Sixteen residues' worth of nothing can be learned without context

A walk through the redesign of an antibody Fv against a leech homeobox protein

The target was a homeobox domain-containing protein from Helobdella robusta, possibly just one domain of it.

Target sequence: RKKKTRTVFSRNQVFQLESIFDLKRYLSSSERAGLATTLRLTETQVKIWFQNRRNKWKRQIASELENTN

Starting heavy and light chains, each numbered sequentially from its first residue: VH: QVQLVESGGGSVQPGRSLRLSCEASGFTFSNSLMHWVRQPPGKGLEWVSSISPSGIPSAYADSVKGRFTISRDNARNSLYLQMNSLRLEDTAFYYCAKDNFENPFDIYAFQYWGQGTLVTVSS VL: QSVLTQPPSASGTPGQRVTISCSGSSSDSVIIFAYWYQQLPGTAPKLLIYRSNNRPSGVPDRFSGSRSGTSASLAISGLRSEDEADYYCAAIGKTENNYGVFGTGTKVTVL

A model of the two together, with the target as the first chain:
Amino acid sequence: RKKKTRTVFSRNQVFQLESIFDLKRYLSSSERAGLATTLRLTETQVKIWFQNRRNKWKRQIASELENTN
Amino acid sequence: QVQLVESGGGSVQPGRSLRLSCEASGFTFSNSLMHWVRQPPGKGLEWVSSISPSGIPSAYADSVKGRFTISRDNARNSLYLQMNSLRLEDTAFYYCAKDNFENPFDIYAFQYWGQGTLVTVSS
Amino acid sequence: QSVLTQPPSASGTPGQRVTISCSGSSSDSVIIFAYWYQQLPGTAPKLLIYRSNNRPSGVPDRFSGSRSGTSASLAISGLRSEDEADYYCAAIGKTENNYGVFGTGTKVTVL
Repeated sequence: RKKKTRTVFSRNQVFQLESIFDLKRYLSSSERAGLATTLRLTETQVKIWFQNRRNKWKRQIASELENTN
Repeated sequence: QVQLVESGGGSVQPGRSLRLSCEASGFTFSNSLMHWVRQPPGKGLEWVSSISPSGIPSAYADSVKGRFTISRDNARNSLYLQMNSLRLEDTAFYYCAKDNFENPFDIYAFQYWGQGTLVTVSS
Repeated sequence: QSVLTQPPSASGTPGQRVTISCSGSSSDSVIIFAYWYQQLPGTAPKLLIYRSNNRPSGVPDRFSGSRSGTSASLAISGLRSEDEADYYCAAIGKTENNYGVFGTGTKVTVL
């Protein structure tokens, strides 16, 4: 069984990723590759970050619907 | 104190190009998403393009994709829209806008707008 | 792009309450958050309401917003002559890419 790796993102990396998520929730392959290069991350790290962030966003939506109805 | 000032509008024939500029002040430009919104005279608002703080990625409306390019120069606090292959339907007031980024859902909260610059495309 | 549908016009006399609806298409029928803009003749739009029911500083409390399922609503209480303007909604839905989508616009006339 391969070692489970948890990435610790820097504050600047998180800021950049969050800003981009606000603009696009899904990236194309080329956008993911470019962002990975810019942030000094792997494409897999960016892909997983976006997957996890979309799940968080869905939970945020559910919470906001309960509060604003 | 937030100010956005557009320039570069004018009259051109179809197929020509224009470059719009927006000069920003009163906030940390390099930390902000920036947007272009247009309005044909007598018609409604239409989102055109948005750009992330670092310049990558950017997003475009389908009607302008492949013809318009949004860019920014964070050292100059400037936002740009390069408009190529202009068409009659691109005639509009073009506004530079800043969202009120306090919450992940605030991307559509355009609190600050420039005065607009008119682009007229006619034969 | 999806279209948000608004009535083309609405009217009231001074002091009345005017309500403007904003509805999404069937594929994007759930509105998560709505945003409202006022545009006075010859001016840039002004943000009135964000995240469905919040007012930016300087917007009078006679402007209020609400959201229910597939629609959102702007209410103008105590209608005044200076409220004669175009009003646009915008919304966040469940779509994968959350581009700015504006409603078709409503002209409010004060009689």

Every structure and binding outcome here was computed, and none was measured.

The first round replaced light Phe33, which lay against the target's Glu64, with Tyr. This was predicted to leave binding about the same, and the starting Fv remained the working design. The tyrosine made no lasting contact with the target, so its added hydroxyl apparently contributed little.

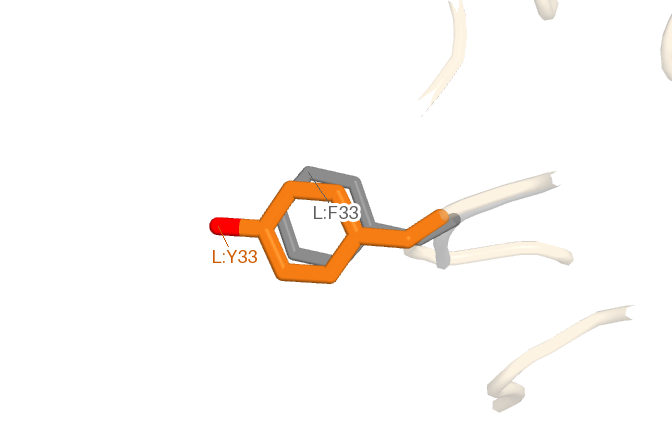
Light Phe33 to Tyr, with the old binder laid onto the new pose, the old side chain in gray and the new in orange; target residues, blue in these close-ups, are too distant to be drawn here. Dashes in these pictures mark polar contacts in a single prediction; some don't hold up in repeat predictions, and the text doesn't count them.

Next came heavy Pro57 to Leu, in CDR-H2, where the proline rested on the target's Ile20. The replacement was predicted to boost binding and was kept. Leucine reached the target's Ile20, Leu23, Lys24 and Glu31, while neighboring heavy Ile56 settled against Leu35 and Thr38. Covering more of this largely nonpolar helical surface probably outweighed the loss of heavy Ser58's backbone hydrogen bond to Lys24.

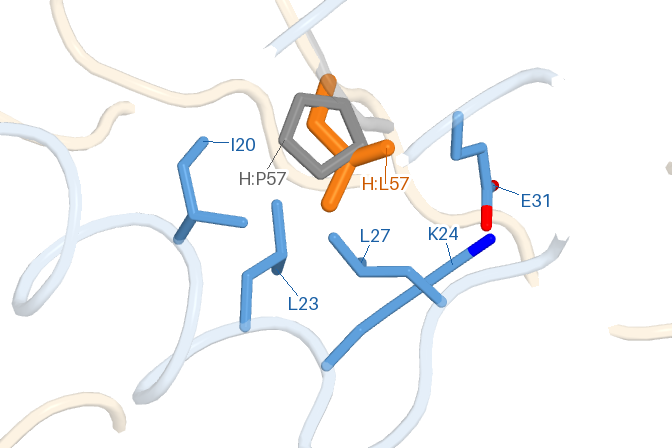
Heavy Pro57 to Leu, with the target's Ile20, Leu23, Lys24, Leu27 and Glu31.

Round three combined heavy Ser50 to Leu, Ile51 to Gly, Ile56 to Thr and Phe101 to Val. Ser50 and Ile51 had grazed the target's Leu23, Ile56 had met Leu35 and Thr38, and Phe101 had brushed Asp22. The set was predicted to diminish binding sharply and was dropped. The variant could not be placed reliably on the target. Crowding at position 50, a loosened strand at 51 or lost nonpolar surface at 56 could each have contributed.

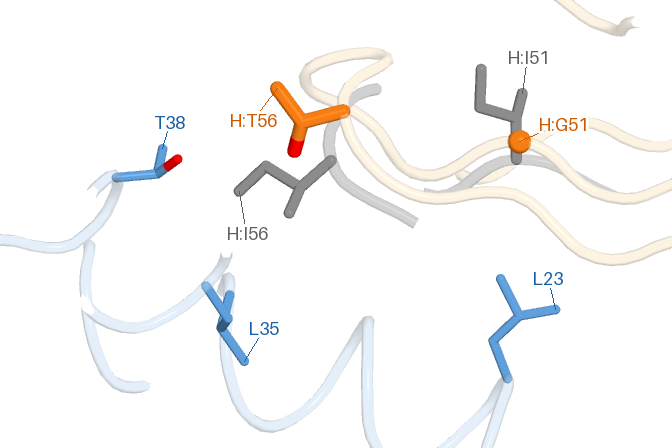
Heavy Ile56 to Thr and Ile51 to Gly, laid onto the earlier design's pose, with the target's Leu23, Leu35 and Thr38.

Light Phe33, still against the target's Glu64, was then changed to Tyr again, now alongside heavy Leu57. Predicted binding hardly moved, and the working design kept its phenylalanine. This time the tyrosine both touched and hydrogen-bonded to Glu64, but light Ile92 lost contact with the target's Trp57, which may have offset the gain.

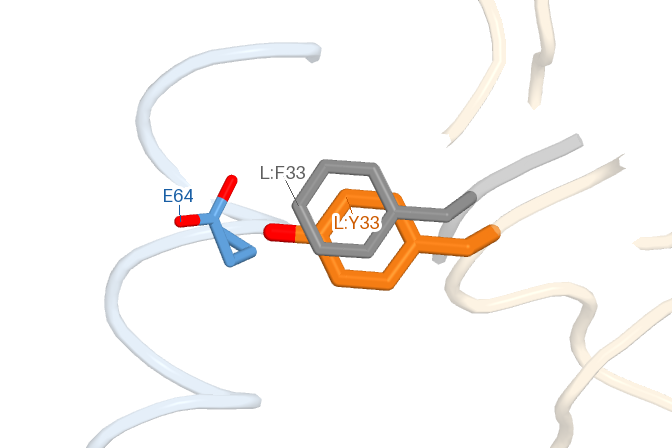
Light Phe33 to Tyr, beside the target's Glu64.

In round five, heavy Leu33, a CDR-H1 residue in contact with the target's Leu23, became Phe. This was predicted to diminish binding, so the leucine stayed. No dependable arrangement of the complex emerged. Both side chains are hydrophobic, which suggests that the wider, stiffer ring was the wrong shape for the space.

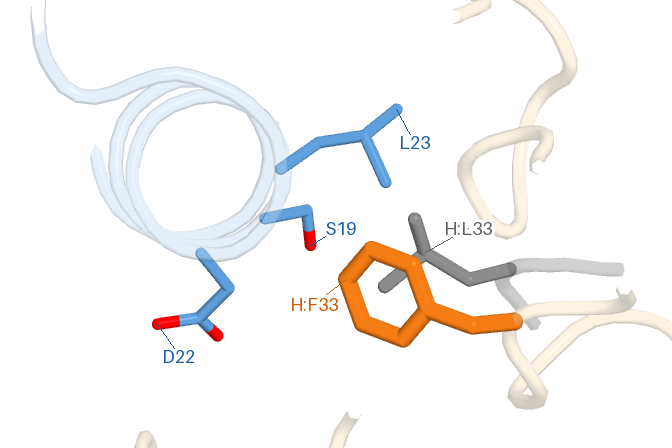
Heavy Leu33 to Phe, with the target's Ser19, Asp22 and Leu23.

The following round brought heavy Pro53 to Leu, Ile56 to Leu and Leu57 to Trp, plus light Thr95 to Lys. On the target, Pro53 had touched Phe15 and Ser19, Ile56 had touched Leu35 and Thr38, and Leu57 had spanned Ile20, Leu23, Lys24 and Glu31; Thr95 had no regular partner. Together they were predicted to diminish binding and were discarded. The binding position became uncertain. Extra bulk in CDR-H2 was a plausible cause, though no one replacement could be blamed.

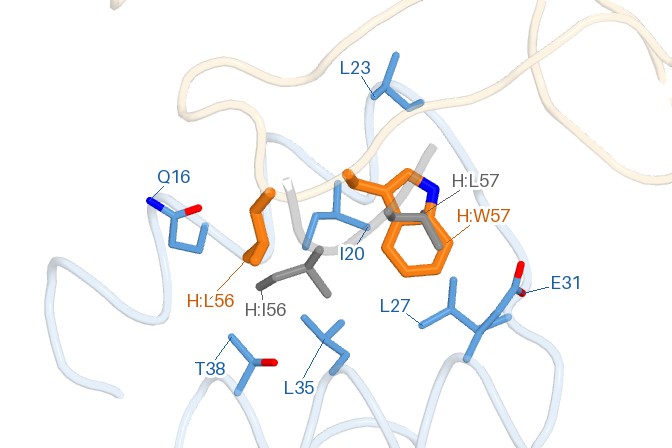
Heavy Leu57 to Trp and Ile56 to Leu, among target residues including Ile20, Leu23, Glu31, Leu35 and Thr38.

Round seven returned to light Phe33, beside the target's Glu64, and put Leu there. The change was predicted to boost binding and joined the working design. Leucine kept the Glu64 contact, and CDR-H3 engaged differently: heavy Pro104 met the target's Gln60, Phe105 met Glu64 and Tyr108 hydrogen-bonded to Arg25, although Ile107 left Leu23. The smaller side chain may have let nearby loops settle in a way that neither aromatic ring allowed.

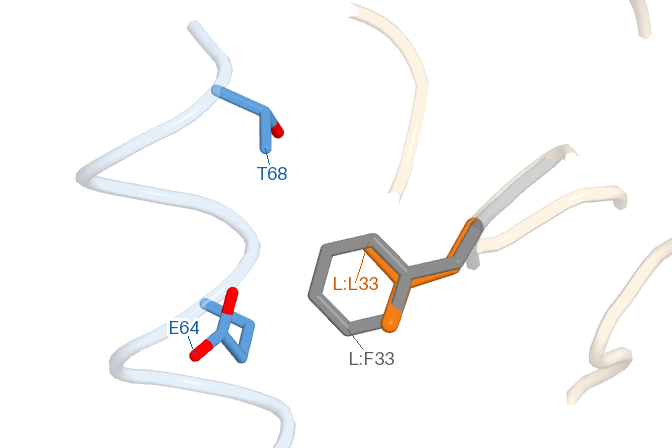
Light Phe33 to Leu, with the old binder laid onto the new pose and the target's Glu64 and Thr68.

Heavy Phe101, which only skimmed the target's Asp22, was next changed to Leu. Binding was predicted to stay much as it was, and the replacement was not adopted. Leucine was equally peripheral, suggesting that the ring mattered little. Elsewhere, heavy Ile107 regained the target's Leu23, while the new contacts of heavy Pro104 and Tyr108 disappeared.

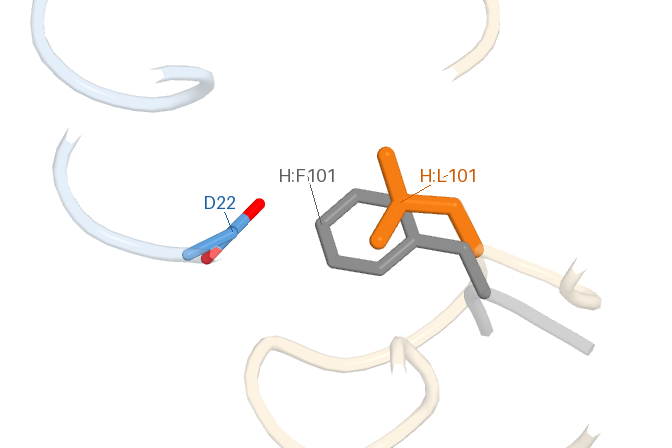
Heavy Phe101 to Leu, near the target's Asp22.

In round nine, light Ser52, a CDR-L2 residue against the target's Thr68, became Arg. The predicted effect on binding was negligible, and serine was retained. Arginine formed a salt bridge with the target's Glu64 and hydrogen bonds to the backbone of Glu64 and Asn67. However, light Arg51 lost its own bridge to Glu64, so one arginine seemed largely to have taken over from another.

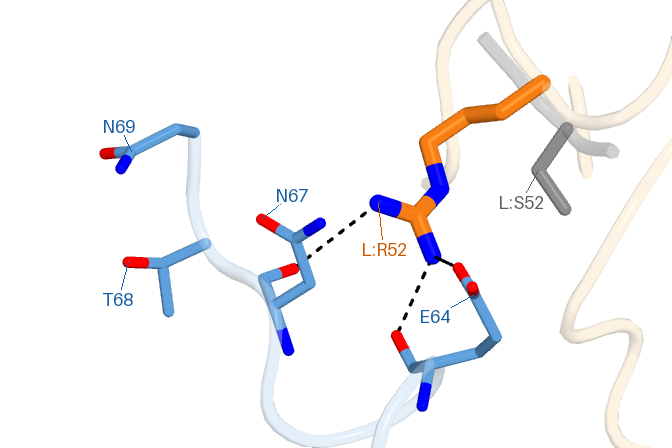
Light Ser52 to Arg, with the target's Glu64, Asn67, Thr68 and Asn69.

Heavy Asn31 to Asp and Ile107 to Ala came together, at positions touching the target's Phe15 and Asp22, respectively. The pair was predicted to boost binding, and both were carried forward. Asp31 only brushed Phe15, Ala107 still reached Asp22, and light Gly93 gained a backbone hydrogen bond to the target's Arg25. Less hydrophobic bulk beside an acidic residue may have helped, but the contacts did not clearly explain the gain or assign it to either change.

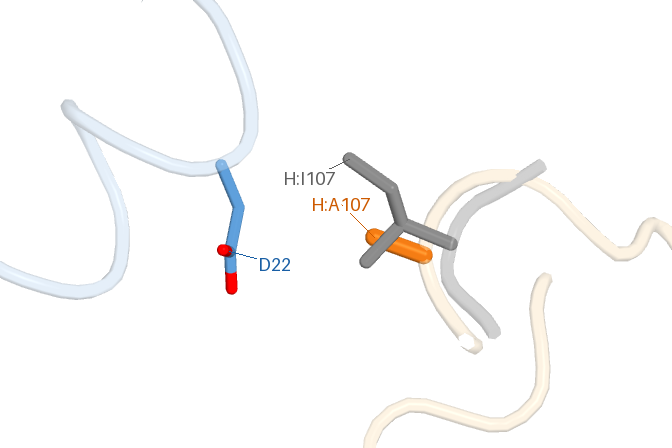
Heavy Ile107 to Ala, beside the target's Asp22.

Round eleven paired heavy Ser50 to Asp with Phe105 to Tyr. The serine had been just within reach of the target's Leu23, and the phenylalanine had lain across Trp57, Gln60 and Ile61. This combination was predicted to diminish binding greatly and was set aside. It yielded no trustworthy placement on the target. Both replacements brought polar groups toward nonpolar surfaces, where shedding water is costly, so either might have been responsible.

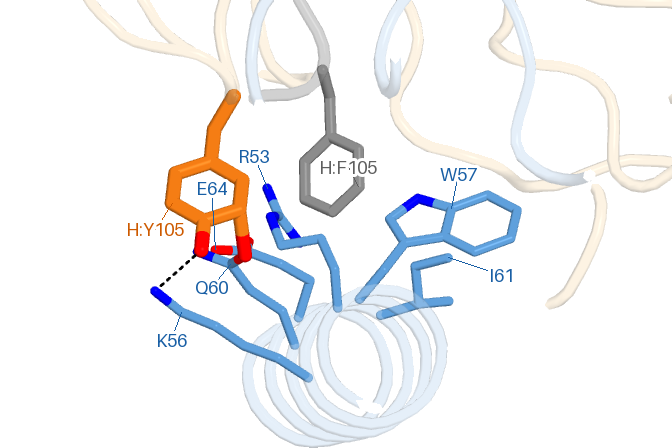
Heavy Phe105 to Tyr, with target residues including Trp57, Gln60, Ile61 and Glu64.

Heavy Ser54 to Gly and Phe105 to Leu then arrived with light Asn54 to Arg and Ile92 to Leu. Ser54 had hydrogen-bonded to the target's Gln16, Phe105 had covered Trp57, Gln60 and Ile61, Asn54 had no steady partner, and Ile92 had grazed Arg25 and Trp57. The group was predicted to boost binding, and all of it entered the working design. Gly54 gave up the hydrogen bond, but Leu105 met Trp57 and Glu64, Leu92 met Trp57 and Ile61, and Arg54 formed a salt bridge with Glu64. A better nonpolar fit around the tryptophan and the added charge pairing were both plausible contributors, though neither was tested alone.

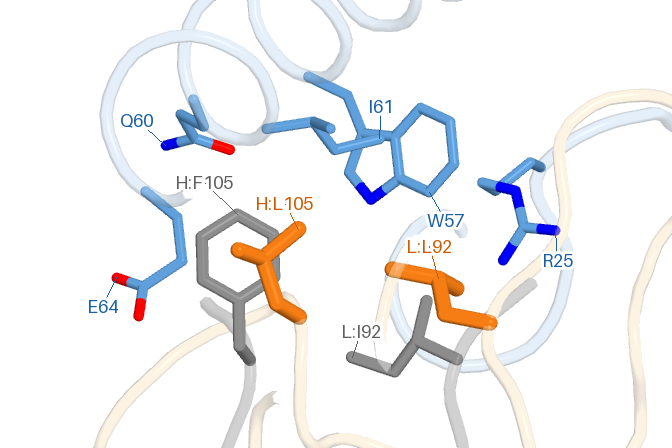
Heavy Phe105 to Leu and light Ile92 to Leu, with the target's Arg25, Trp57, Gln60, Ile61 and Glu64.

In round thirteen, heavy Ser50, still at the edge of the target's Leu23, was changed by itself to Gln. It was predicted to diminish binding severely, and serine stayed. Glutamine touched Leu23 and hydrogen-bonded to its backbone, but heavy Tyr108 lost those same interactions. Heavy Ala107 also left the target's Asp22, while heavy Asp99 came close to that like charge. The longer side chain probably displaced CDR-H3. Variants carrying Leu or Asp here had also fared very poorly, consistent with a site that had room only for something small.

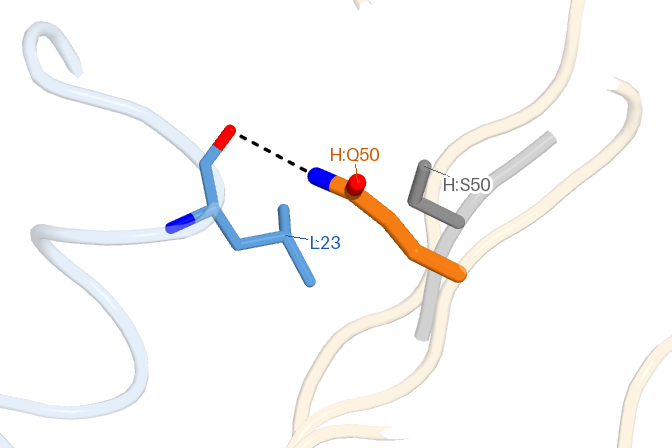
Heavy Ser50 to Gln, beside the target's Leu23.

The next round combined heavy Phe101 to Arg and Tyr108 to Val with light Tyr99 to Pro and Gly100 to Leu. Tyr108 had touched the target's Leu23 and hydrogen-bonded to its backbone, Tyr99 had touched and hydrogen-bonded to Lys24, and the other two had no consistent contact. These were predicted to diminish binding and were not kept. Arg101 formed a salt bridge with the target's Asp22, but Val108 and Leu100 held nothing, and Pro99 only skimmed Leu23. Light Glu96 and Asn97 also lost hydrogen bonds to the target's Arg25. The weaker hold on this stretch of the target likely outweighed the new bridge.

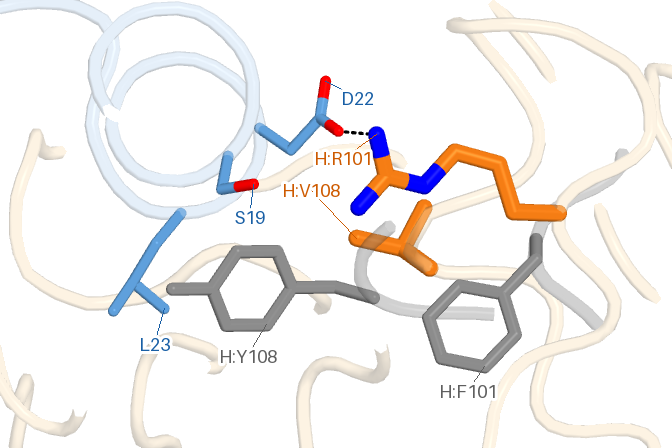
Heavy Phe101 to Arg and Tyr108 to Val, with the target's Ser19, Asp22 and Leu23.

Round fifteen changed heavy Ile56, which touched the target's Gln16, Ile20 and Thr38, to Leu, and heavy Tyr108, still on Leu23, to Ala. The pair was predicted to diminish binding, so the working design stood. Leu56 retained only Thr38, Ala108 fell out of contact, and heavy Ala107 lost Asp22. New hydrogen bonds from light Asn98 to the backbone of the target's Phe21 and Asp22 apparently did not compensate. Both original side chains looked useful, although their separate contributions remained unknown.

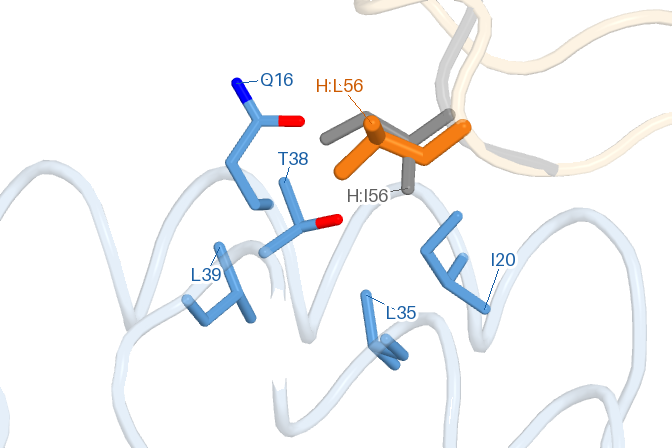
Heavy Ile56 to Leu, with the target's Gln16, Ile20, Leu35, Thr38 and Leu39.

Heavy Pro53, resting on the target's Ser19, was then replaced with Ala. This was predicted to boost binding and was adopted. Alanine touched Phe15 and made a backbone hydrogen bond to Ser19, while heavy Leu33 gained contact with Ser19 and heavy Ser52 with Ser19 and Ile20; light Leu92 lost Ile61. Removing the proline ring frees a backbone NH and reduces bulk, which probably let CDR-H2 sit closer to the helix. Leucine here, in the round six group, would have freed the NH too but needed more room.

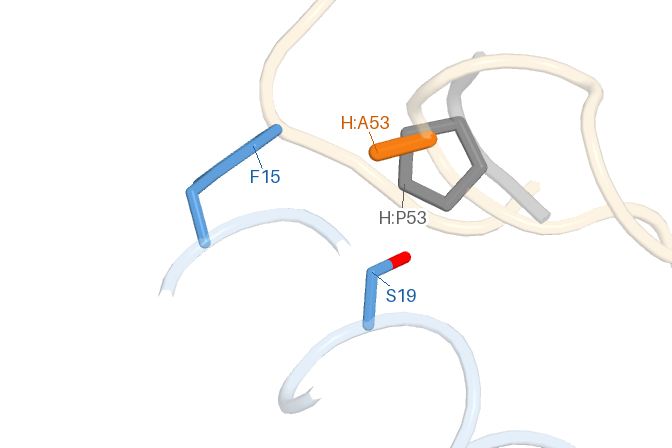
Heavy Pro53 to Ala, with the target's Phe15 and Ser19.

That design was the best overall, with a confidently modelled interface and far better predicted binding than the start. It carried heavy Asp31, Ala53, Gly54, Leu57, Leu105 and Ala107, and light Leu33, Arg54 and Leu92.

Final sequence: VH: QVQLVESGGGSVQPGRSLRLSCEASGFTFSDSLMHWVRQPPGKGLEWVSSISAGGILSAYADSVKGRFTISRDNARNSLYLQMNSLRLEDTAFYYCAKDNFENPLDAYAFQYWGQGTLVTVSS VL: QSVLTQPPSASGTPGQRVTISCSGSSSDSVIILAYWYQQLPGTAPKLLIYRSNRRPSGVPDRFSGSRSGTSASLAISGLRSEDEADYYCAALGKTENNYGVFGTGTKVTVL

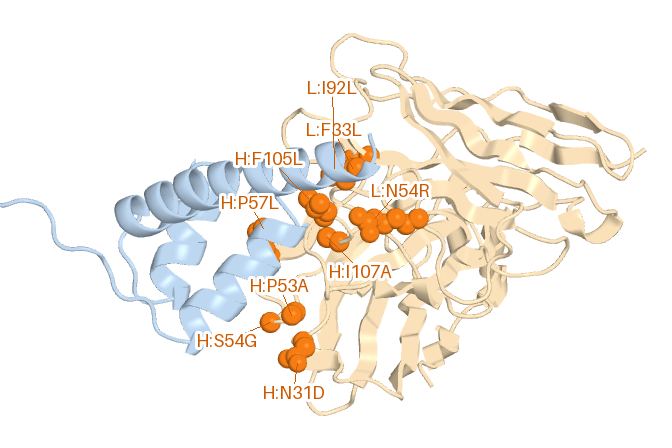
The whole final complex, with the target in pale blue, the binder in pale orange and the side chains that differ from the start as orange spheres.

The predictions favored close-fitting aliphatic side chains over the target's Ile20 and Leu23 surface: Leu at heavy 33 and 57, Ile at heavy 56, and a small Ala at heavy 53 beside Phe15 and Ser19. They also favored keeping heavy Tyr108 at Leu23 and the hydrogen bonds from light residues 95 to 97 to the target's Arg25 and Tyr26, though this evidence came from grouped replacements. Along the target's Trp57 to Glu64 stretch, the preferred design used leucines at heavy 105 and light 33 and 92, with arginines at light 51 and 54 pairing with Glu64.

The predictions argued against enlarging heavy Ser50, putting a Phe ring at heavy 33 and, less certainly, adding bulk across CDR-H2. New hydrogen bonds and salt bridges brought no predicted benefit when they simply displaced existing ones.